Mutations in a nanobody directed at DNA polymerase III subunit chi

The binder covers a largely helical surface on the chi subunit of gammaproteobacterial DNA polymerase III, where leucines and aromatic side chains lie among charged ones. All structures and binding effects here are predictions from assessing computer-built interfaces, not measurements.

Target sequence: MAQINFYSLTQGDAESRLEVACRLAEKAFGLGHKIFIQVNDEQQRRQLDELLWLFKANSFIPHAIGNSGSELVEIDIKPSAVHQDVLINLSSGSCEQFQHYSRINEIVGPDKDSLDNGRRNYRFYKAQGFKPDTHKV

Starting nanobody (VHH): QVQLVESGGGLVQAGDSLRLSCAASGRITSSSYMGWFRQAPGKERERVASINPDGSGTDYADSVKGRFTISRDNAKRTLYLQMNTLKPEDTAVYYCAAALNYSRIYWGQGTQVTVSS

Backbone model:
């Protein structure tokens, strides 16, 4: 019974989505949650990994590339293989494995393709019987 | 405008020490997170060391822990990497990196470090 949230960006660029993802991960980690961040491709995975690592010196948030649950914050292209508390979805697809998470955070916009993907994912969750919340960021 | 310029690379022998510097200009401030990455031929760029804005917190890749020391001088806007007990495996182009927030990393052009046996 996952809680579905959409964080909709109205301004900025694709890198603004990374900032939203990192701040959500930081908040959820501070609350003691296990977080999976799903990305589209290897370039996005590397960008996010490098960004989180630079900030690790102050936040001390451990993270890893992977989907096996070995760290409290994980990043991968493939869906999580295990239960985790929070999904942060930067990928274009909806989470078909929503039973693996207690909370799903969809980050959308500001570009048209990301907004279109977000609308499609919203309809997917609605069709599954969820009532997604929307937040403008 | 942000600019990062690395210096101090070169050819050294295994066991030697080398100190890299990165001069930062533009909007890089005492609020910036900074770090060193490296890329060996045919491999993906990998993390080396990071340092928080005031220099009080650091982190290191396991492969360099105990041998490398990251530091910064905010008055000079300069990031340092002291590399001791160098190994051939440390051979790479070393990149300075800086971020003000979670959205963008600024990269230098890199400096070559070559460690011969």
């Amino acid at each position: 019974m996952a809680q579905i949230n959409f964080y909709s960006l109205t301004q900025g660029d694709a890198e603004s989505r990374l900032e939203v993802a990192c701040r959500l991960a930081e908040k959820a980690f501070g609350l003691g949650h296990k977080i999976f961040i799903q990305v589209n491709d290897e370039q996005q995975r590397r960008q996010l990994d490098e960004l989180l690592w630079l900030f690790k010196a102050n936040s001390f948030i451990p993270h890893a590339i992977g989907n096996s649950g070995s760290e409290l914050v994980e990043i991968d292209i493939k869906p999580s293989a295990v239960h985790q508390d929070v999904l942060i979805n930067l990928s274009s697809g909806s989470c078909e494995q929503f039973q693996h998470y207690s909370r799903i955070n969809e980050i959308v916009g500001p570009d048209k393709d990301s907004l279109d993907n977000g609308r499609r994912n919203y309809r997917f969750y609605k069709a599954q019987g969820f009532k997604p919340d929307t937040h403008k960021v | 405008q942000v600019q990062l310029v690395e210096s101090g690379g070169g050819l050294v022998q295994a066991g030697d020490s080398l100190r890299l510097s990165c001069a930062a200009s533009g909007r890089i401030t005492s609020s910036s997170y900074m770090g060193w990455f490296r890329q060996a031929p045919g491999k993906e760029r990998e993390r080396v060391a990071s340092i928080n804005p005031d220099g009080s917190g650091t982190d290191y890749a396991d492969s360099v822990k105990g041998r490398f020391t990251i530091s910064r001088d905010n008055a000079k806007r300069t990031l340092y990497l002291q590399m001791n007990t160098l190994k051939p495996e440390d051979t790479a182009v070393y990149y300075c990196a800086a971020a003000l927030n979670y959205s963008r990393i600024y990269w230098g052009q890199g400096t070559q470090v070559t460690v011969s046996s």

Residues are numbered sequentially along each chain, without an antibody numbering scheme. At the start, the binder's CDR3 lies against target residues E15 to R23 and E50 to F55, its CDR1 and CDR2 meet target W53 to N58, and its framework reaches target E50 and W53. Each step mutates the template, meaning the best binder so far.

Step 1. N52P replaces a CDR2 asparagine that contacts target A57 and hydrogen-bonds to target N58. For this variant, the predicted affinity holds steady. Proline keeps the A57 contact but loses N58, and binder S103 slips from target E15. The asparagine's hydrogen bond therefore seems dispensable. The template is unchanged.

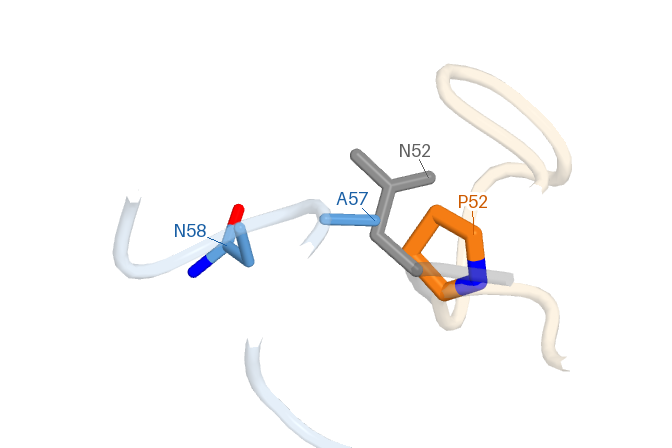
N52P beside target A57 and N58, with the old side chain gray, the new one orange and target residues blue. The close-ups each come from a single predicted structure, whose polar contacts are dashed; the text counts only contacts that most of the models share.

Step 2. Y102P removes a CDR3 tyrosine that rests against target E19, C22, R23, L51 and F55. Should it be adopted, the target is expected to be held far more weakly. No reliable binding arrangement emerges. Proline probably fails to fill the space of a ring that bridges two target segments, and it may also distort the loop. Y102 stays.

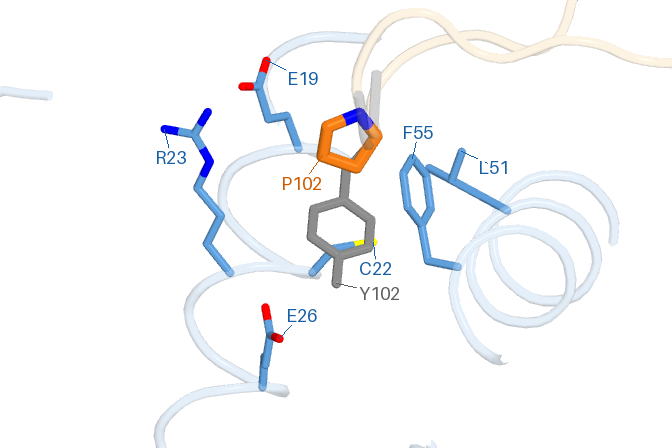
Y102P with target E19, C22, R23, E26, L51 and F55.

Step 3. S31N alters a CDR1 serine with no lasting target contact. The variant is predicted to match the template. Asparagine finds no partner either, and although binder Y102 loses target R23, position 31 appears to contribute little. The mutation is not kept.

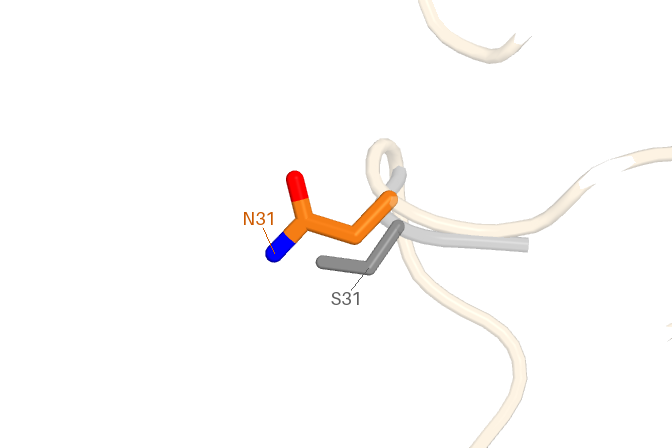
S31N, with no target residue near enough to draw.

Step 4. P53S changes a CDR2 proline that makes no consistent target contact, while S103R changes a CDR3 serine lying against target E15. Modelling indicates that the pair strengthens the interface. S53 remains unengaged, but R103 forms salt bridges with target D13 and E19 and a hydrogen bond to target S16. A long, positive side chain plausibly suits this acidic patch, though this step cannot separate the two mutations. Both enter the template.

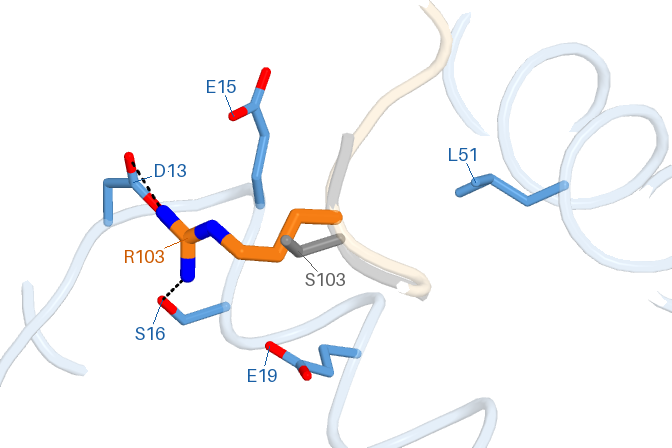
S103R with target D13, E15, S16, E19 and L51.

Step 5. L100I and R104K both fall in CDR3, where the leucine grazes target F55 and the arginine forms a salt bridge with target E15. With both, the modelled binder appears to bind about as tightly. I100 still grazes F55, and K104 touches E15 without the salt bridge, suggesting that this ion pair is not essential. Neither mutation is retained.

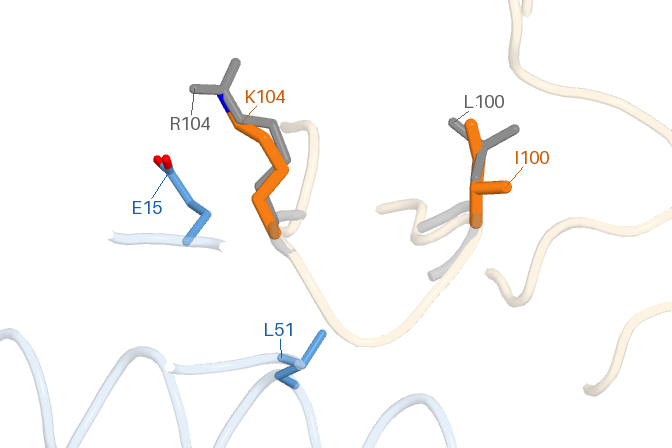
R104K and L100I with target E15 and L51.

Step 6. Y33V shortens a CDR1 tyrosine that contacts target F55 and hydrogen-bonds to target N58. The predicted affinity improves. Valine gives up N58 and sits against target L54 and F55, while binder R47 is no longer close to the like charge of target K56. A compact nonpolar side chain may fit this hydrophobic pair better than a long ring does. V33 joins the template.

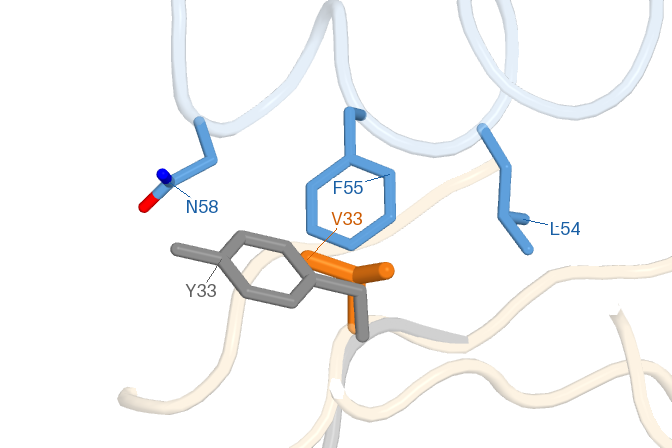
Y33V with target L54, F55 and N58.

Step 7. D59G removes a CDR2 aspartate that hydrogen-bonds to target W53 and forms a salt bridge with target K56. If it is adopted, the predicted hold on the target becomes much weaker. Glycine merely brushes target A57. Elsewhere some contacts form and others break, including that of binder V33 with target F55. Loss of the aspartate's two polar links is the likely cause, and D59 remains.

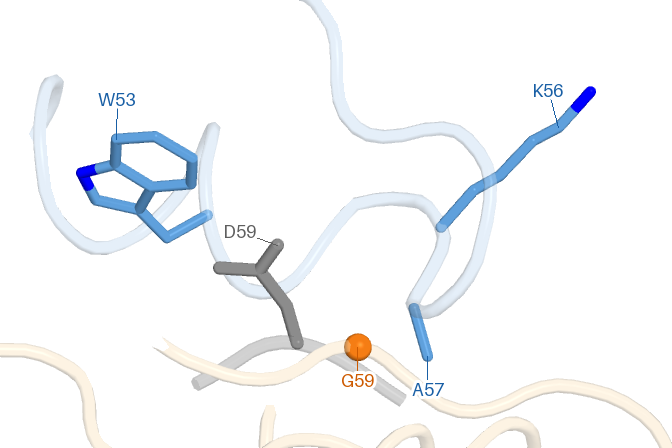
D59G with target W53, K56 and A57.

Step 8. R103P replaces the CDR3 arginine, which in this template pairs with target D13, hydrogen-bonds to S16 and lies along E15 and E19. The variant is computed to fall far below the template. Proline touches target E15, L18 and E19 but makes neither salt bridge nor hydrogen bond. Nonpolar contact seems a poor substitute for charge here, and proline may also constrain the loop. R103 stays.

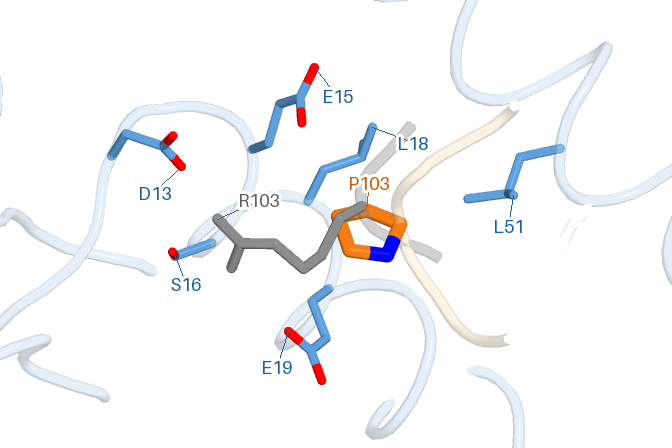
R103P with target D13, E15, S16, L18 and E19.

Step 9. N52S shortens the CDR2 asparagine lying against target A57 and N58. According to the model, it strengthens the interface. Serine touches only A57, but neighboring binder S53 now hydrogen-bonds to target N58 through both backbone and side chain, and binder V33 also reaches N58. The smaller residue may let its neighbors approach; the proline of step 1 was tried before either S53 or V33 was present. S52 is carried forward.

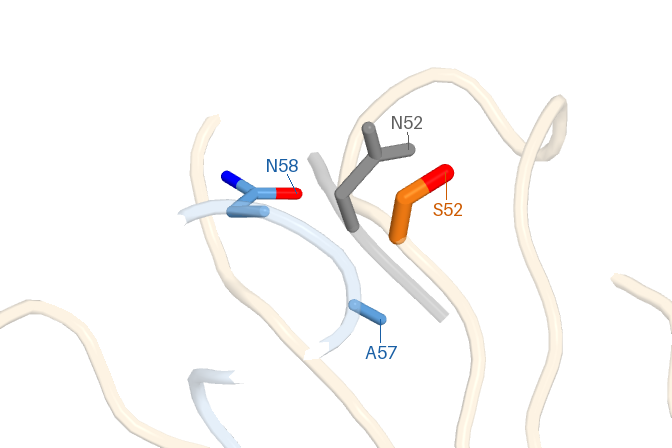
N52S with target A57 and N58.

Step 10. V33Y restores tyrosine in place of the CDR1 valine touching target L54, F55 and N58, and L100D puts an acid where the CDR3 leucine grazes F55. With these, the binder is predicted to bind far less tightly. Y33 spreads over target L54 and K56 through F60, hydrogen-bonding to the S59 backbone, but leaves F55. D100 has no stable partner, and binder S53 loses its backbone bond to N58. Tyrosine's bulk would fit with step 6, yet the new charge could also be responsible. Both are discarded.

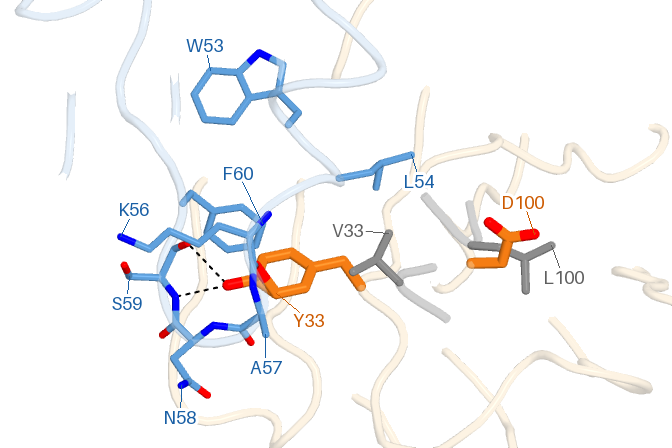
V33Y and L100D with target W53, L54 and K56 through F60.

Step 11. R103S returns the CDR3 arginine to serine, exchanging a residue that bonds with target D13, S16 and E19. The predicted affinity declines. Serine only skims target E15, E19 and L51, and binder Y102 loses a hydrogen bond to target E26. Binder R104 picks up a salt bridge with D13, apparently without making up the difference. Because S53 is still present, this step isolates a benefit of the arginine, which is retained.

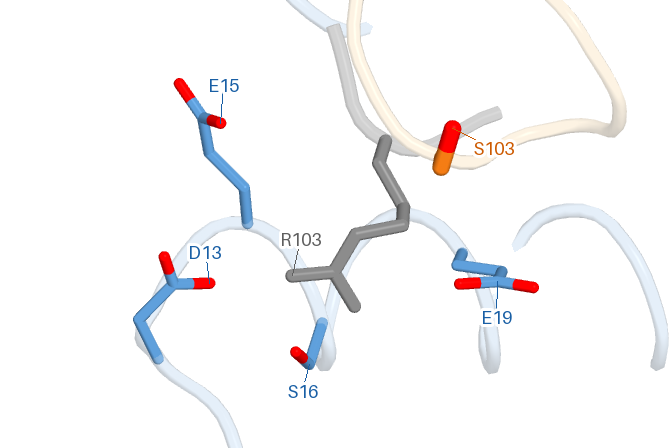
R103S with target D13, E15, S16 and E19.

Step 12. A97W enlarges an alanine at the base of CDR3 that is in marginal contact with target L54. Were it adopted, the target would be held much more weakly, by prediction. Tryptophan reaches target W53 and L54, but binder V33 loses L54, R104 loses its packing against target E15, and I105 loses target E50. The ring probably crowds a closely fitted region at its neighbors' expense. A97 stays.

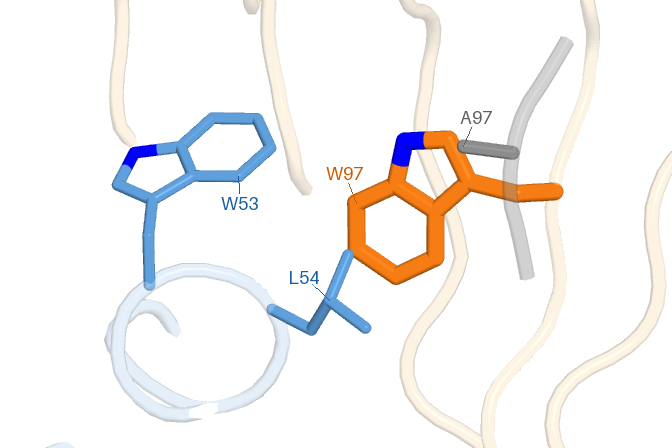
A97W with target W53 and L54.

Step 13. G57L adds a side chain to a CDR2 glycine that just reaches target A57. The variant is predicted to trail the template by a wide margin. Leucine finds target F60, but three salt bridges disappear: binder E44 with target R46, binder R47 with target D49, and binder D59 with target K56. Added bulk or lost backbone freedom may unseat this side of the binder. The glycine is kept.

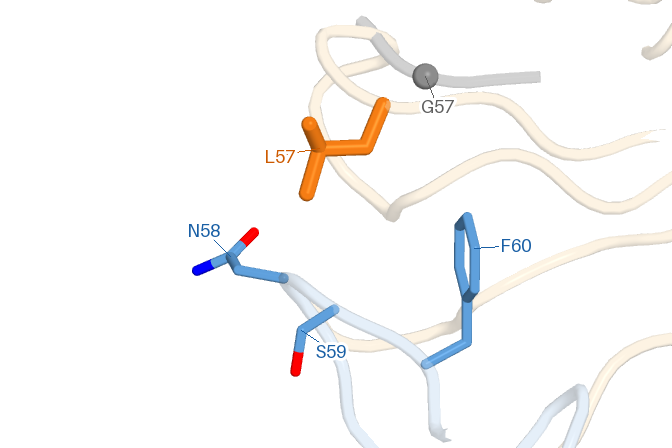
G57L with target N58, S59 and F60.

Step 14. G35A adds a methyl group to a CDR1 glycine lightly touching target L54. Modelling suggests that it greatly weakens the interface. The complex has no dependable modelled arrangement, so contacts cannot explain the result. One possibility is that L54 needs the space that glycine leaves. The template stands.

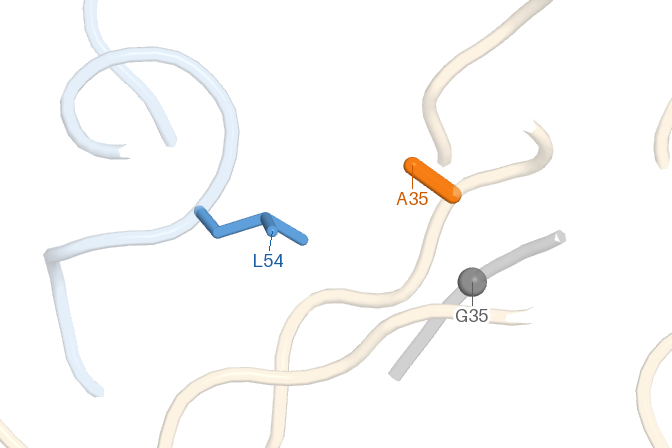
G35A with target L54.

Step 15. D59Y substitutes an aromatic ring for the CDR2 aspartate bonded to target W53 and K56. With it, the binder is expected to bind far less tightly. No convincing placement on the target is found. As glycine also fares badly, the missing carboxylate is a likelier common cause than size. D59 is retained.

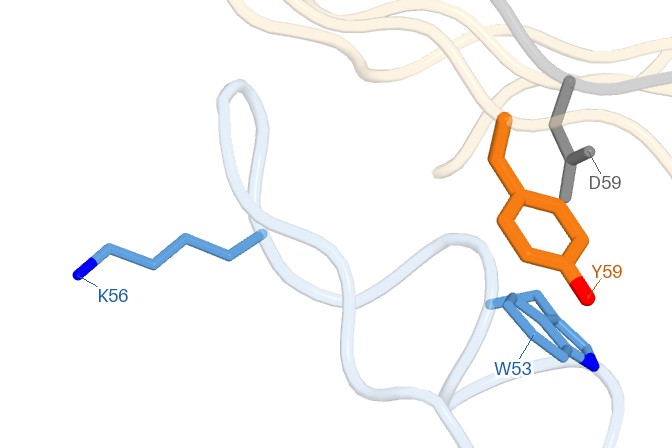
D59Y with target W53 and K56.

Step 16. V33M lengthens the CDR1 valine against target L54, F55 and N58, while R103D reverses the charge of the CDR3 arginine paired with target D13 and E19. For this variant, the predicted affinity drops sharply. Methionine keeps the same three partners, whereas D103 loses the arginine's bonds and lies near the negative E19. Repulsion is a plausible explanation, but methionine's own effect is not isolated. Neither mutation is kept.

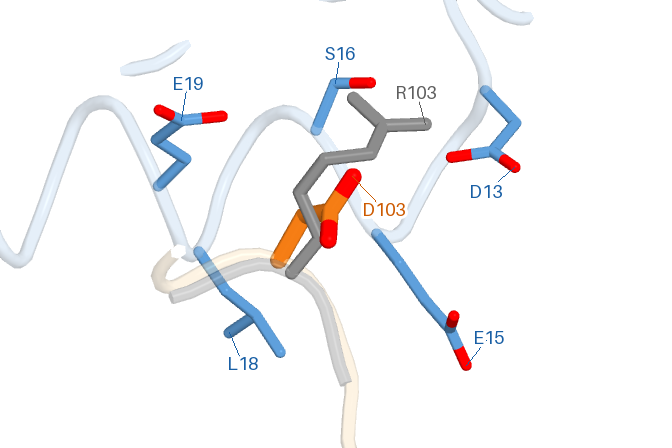
R103D with target D13, E15, S16, L18 and E19.

Step 17. S53T adds a methyl group to the CDR2 serine that hydrogen-bonds to target N58. Should it be adopted, the target is expected to be held about equally tightly. Threonine preserves both the backbone and side-chain bonds, so either small hydroxyl residue seems to serve. The template keeps serine.

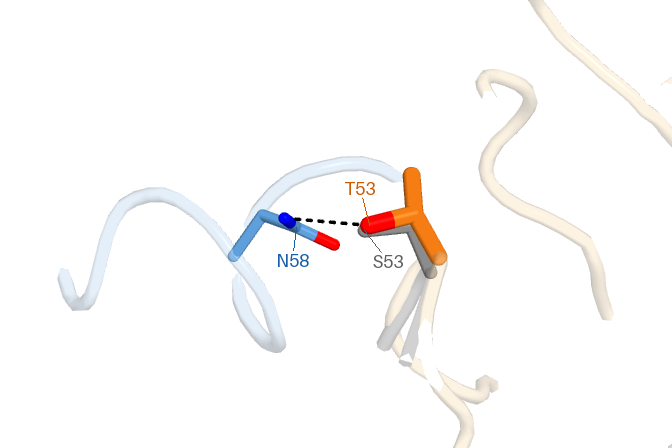
S53T with target N58.

Step 18. G35S places a small polar side chain at the CDR1 glycine bordering target L54. The variant is predicted to perform far below the template. Serine scarcely contacts target W53 and L54, and the binder shifts: V33 leaves target F55 and gains S59 and F60, F37 loses target W53, and R47 loses target D49. Together with the alanine result, this suggests that even a small side chain has no room here. G35 stays.

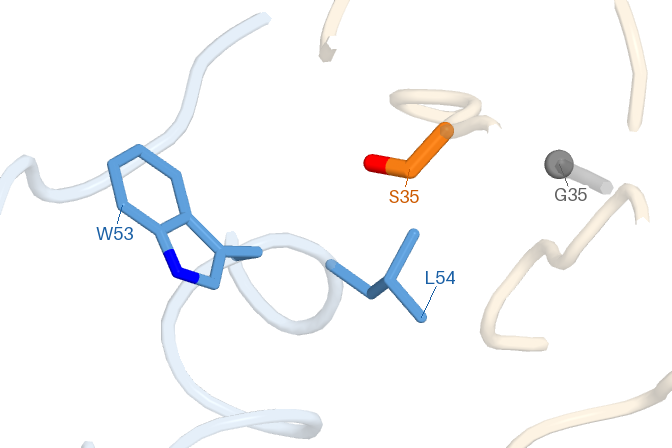
G35S with target W53 and L54.

The best design is the template from step 9, carrying Y33V, N52S, P53S and S103R. It is predicted to bind far better than the starting nanobody, and its interface is modelled with confidence.

Final sequence: QVQLVESGGGLVQAGDSLRLSCAASGRITSSSVMGWFRQAPGKERERVASISSDGSGTDYADSVKGRFTISRDNAKRTLYLQMNTLKPEDTAVYYCAAALNYRRIYWGQGTQVTVSS

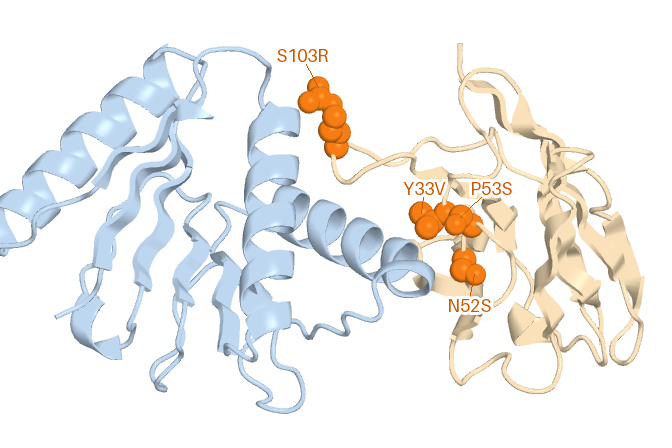
The final complex, with the target pale blue, the binder pale orange and side chains that differ from the start as orange spheres.

The predictions favor a close nonpolar fit over target L51, L54 and F55, supplied by the large ring of binder Y102, a compact valine at 33, and A99 and I105. Around this center they favor complementary charge: arginine at binder 103 for target D13 and E19, and aspartate at binder 59 for target K56 and W53. Binder framework residues E44, R45 and R47 pair with target R46, E50 and D49, although they were not varied. At target N58, the preferred combination is serine at binder 52 beside serine or threonine at 53.

The predictions argue against side chains at binder G35, bulk at G57 or A97, proline at 102 or 103, and loss of the acid at 59. Negative charge at 103 also looks unfavorable, though it was tried only alongside another mutation. On this surface, a larger residue that gains contacts of its own can cost more by displacing its neighbors.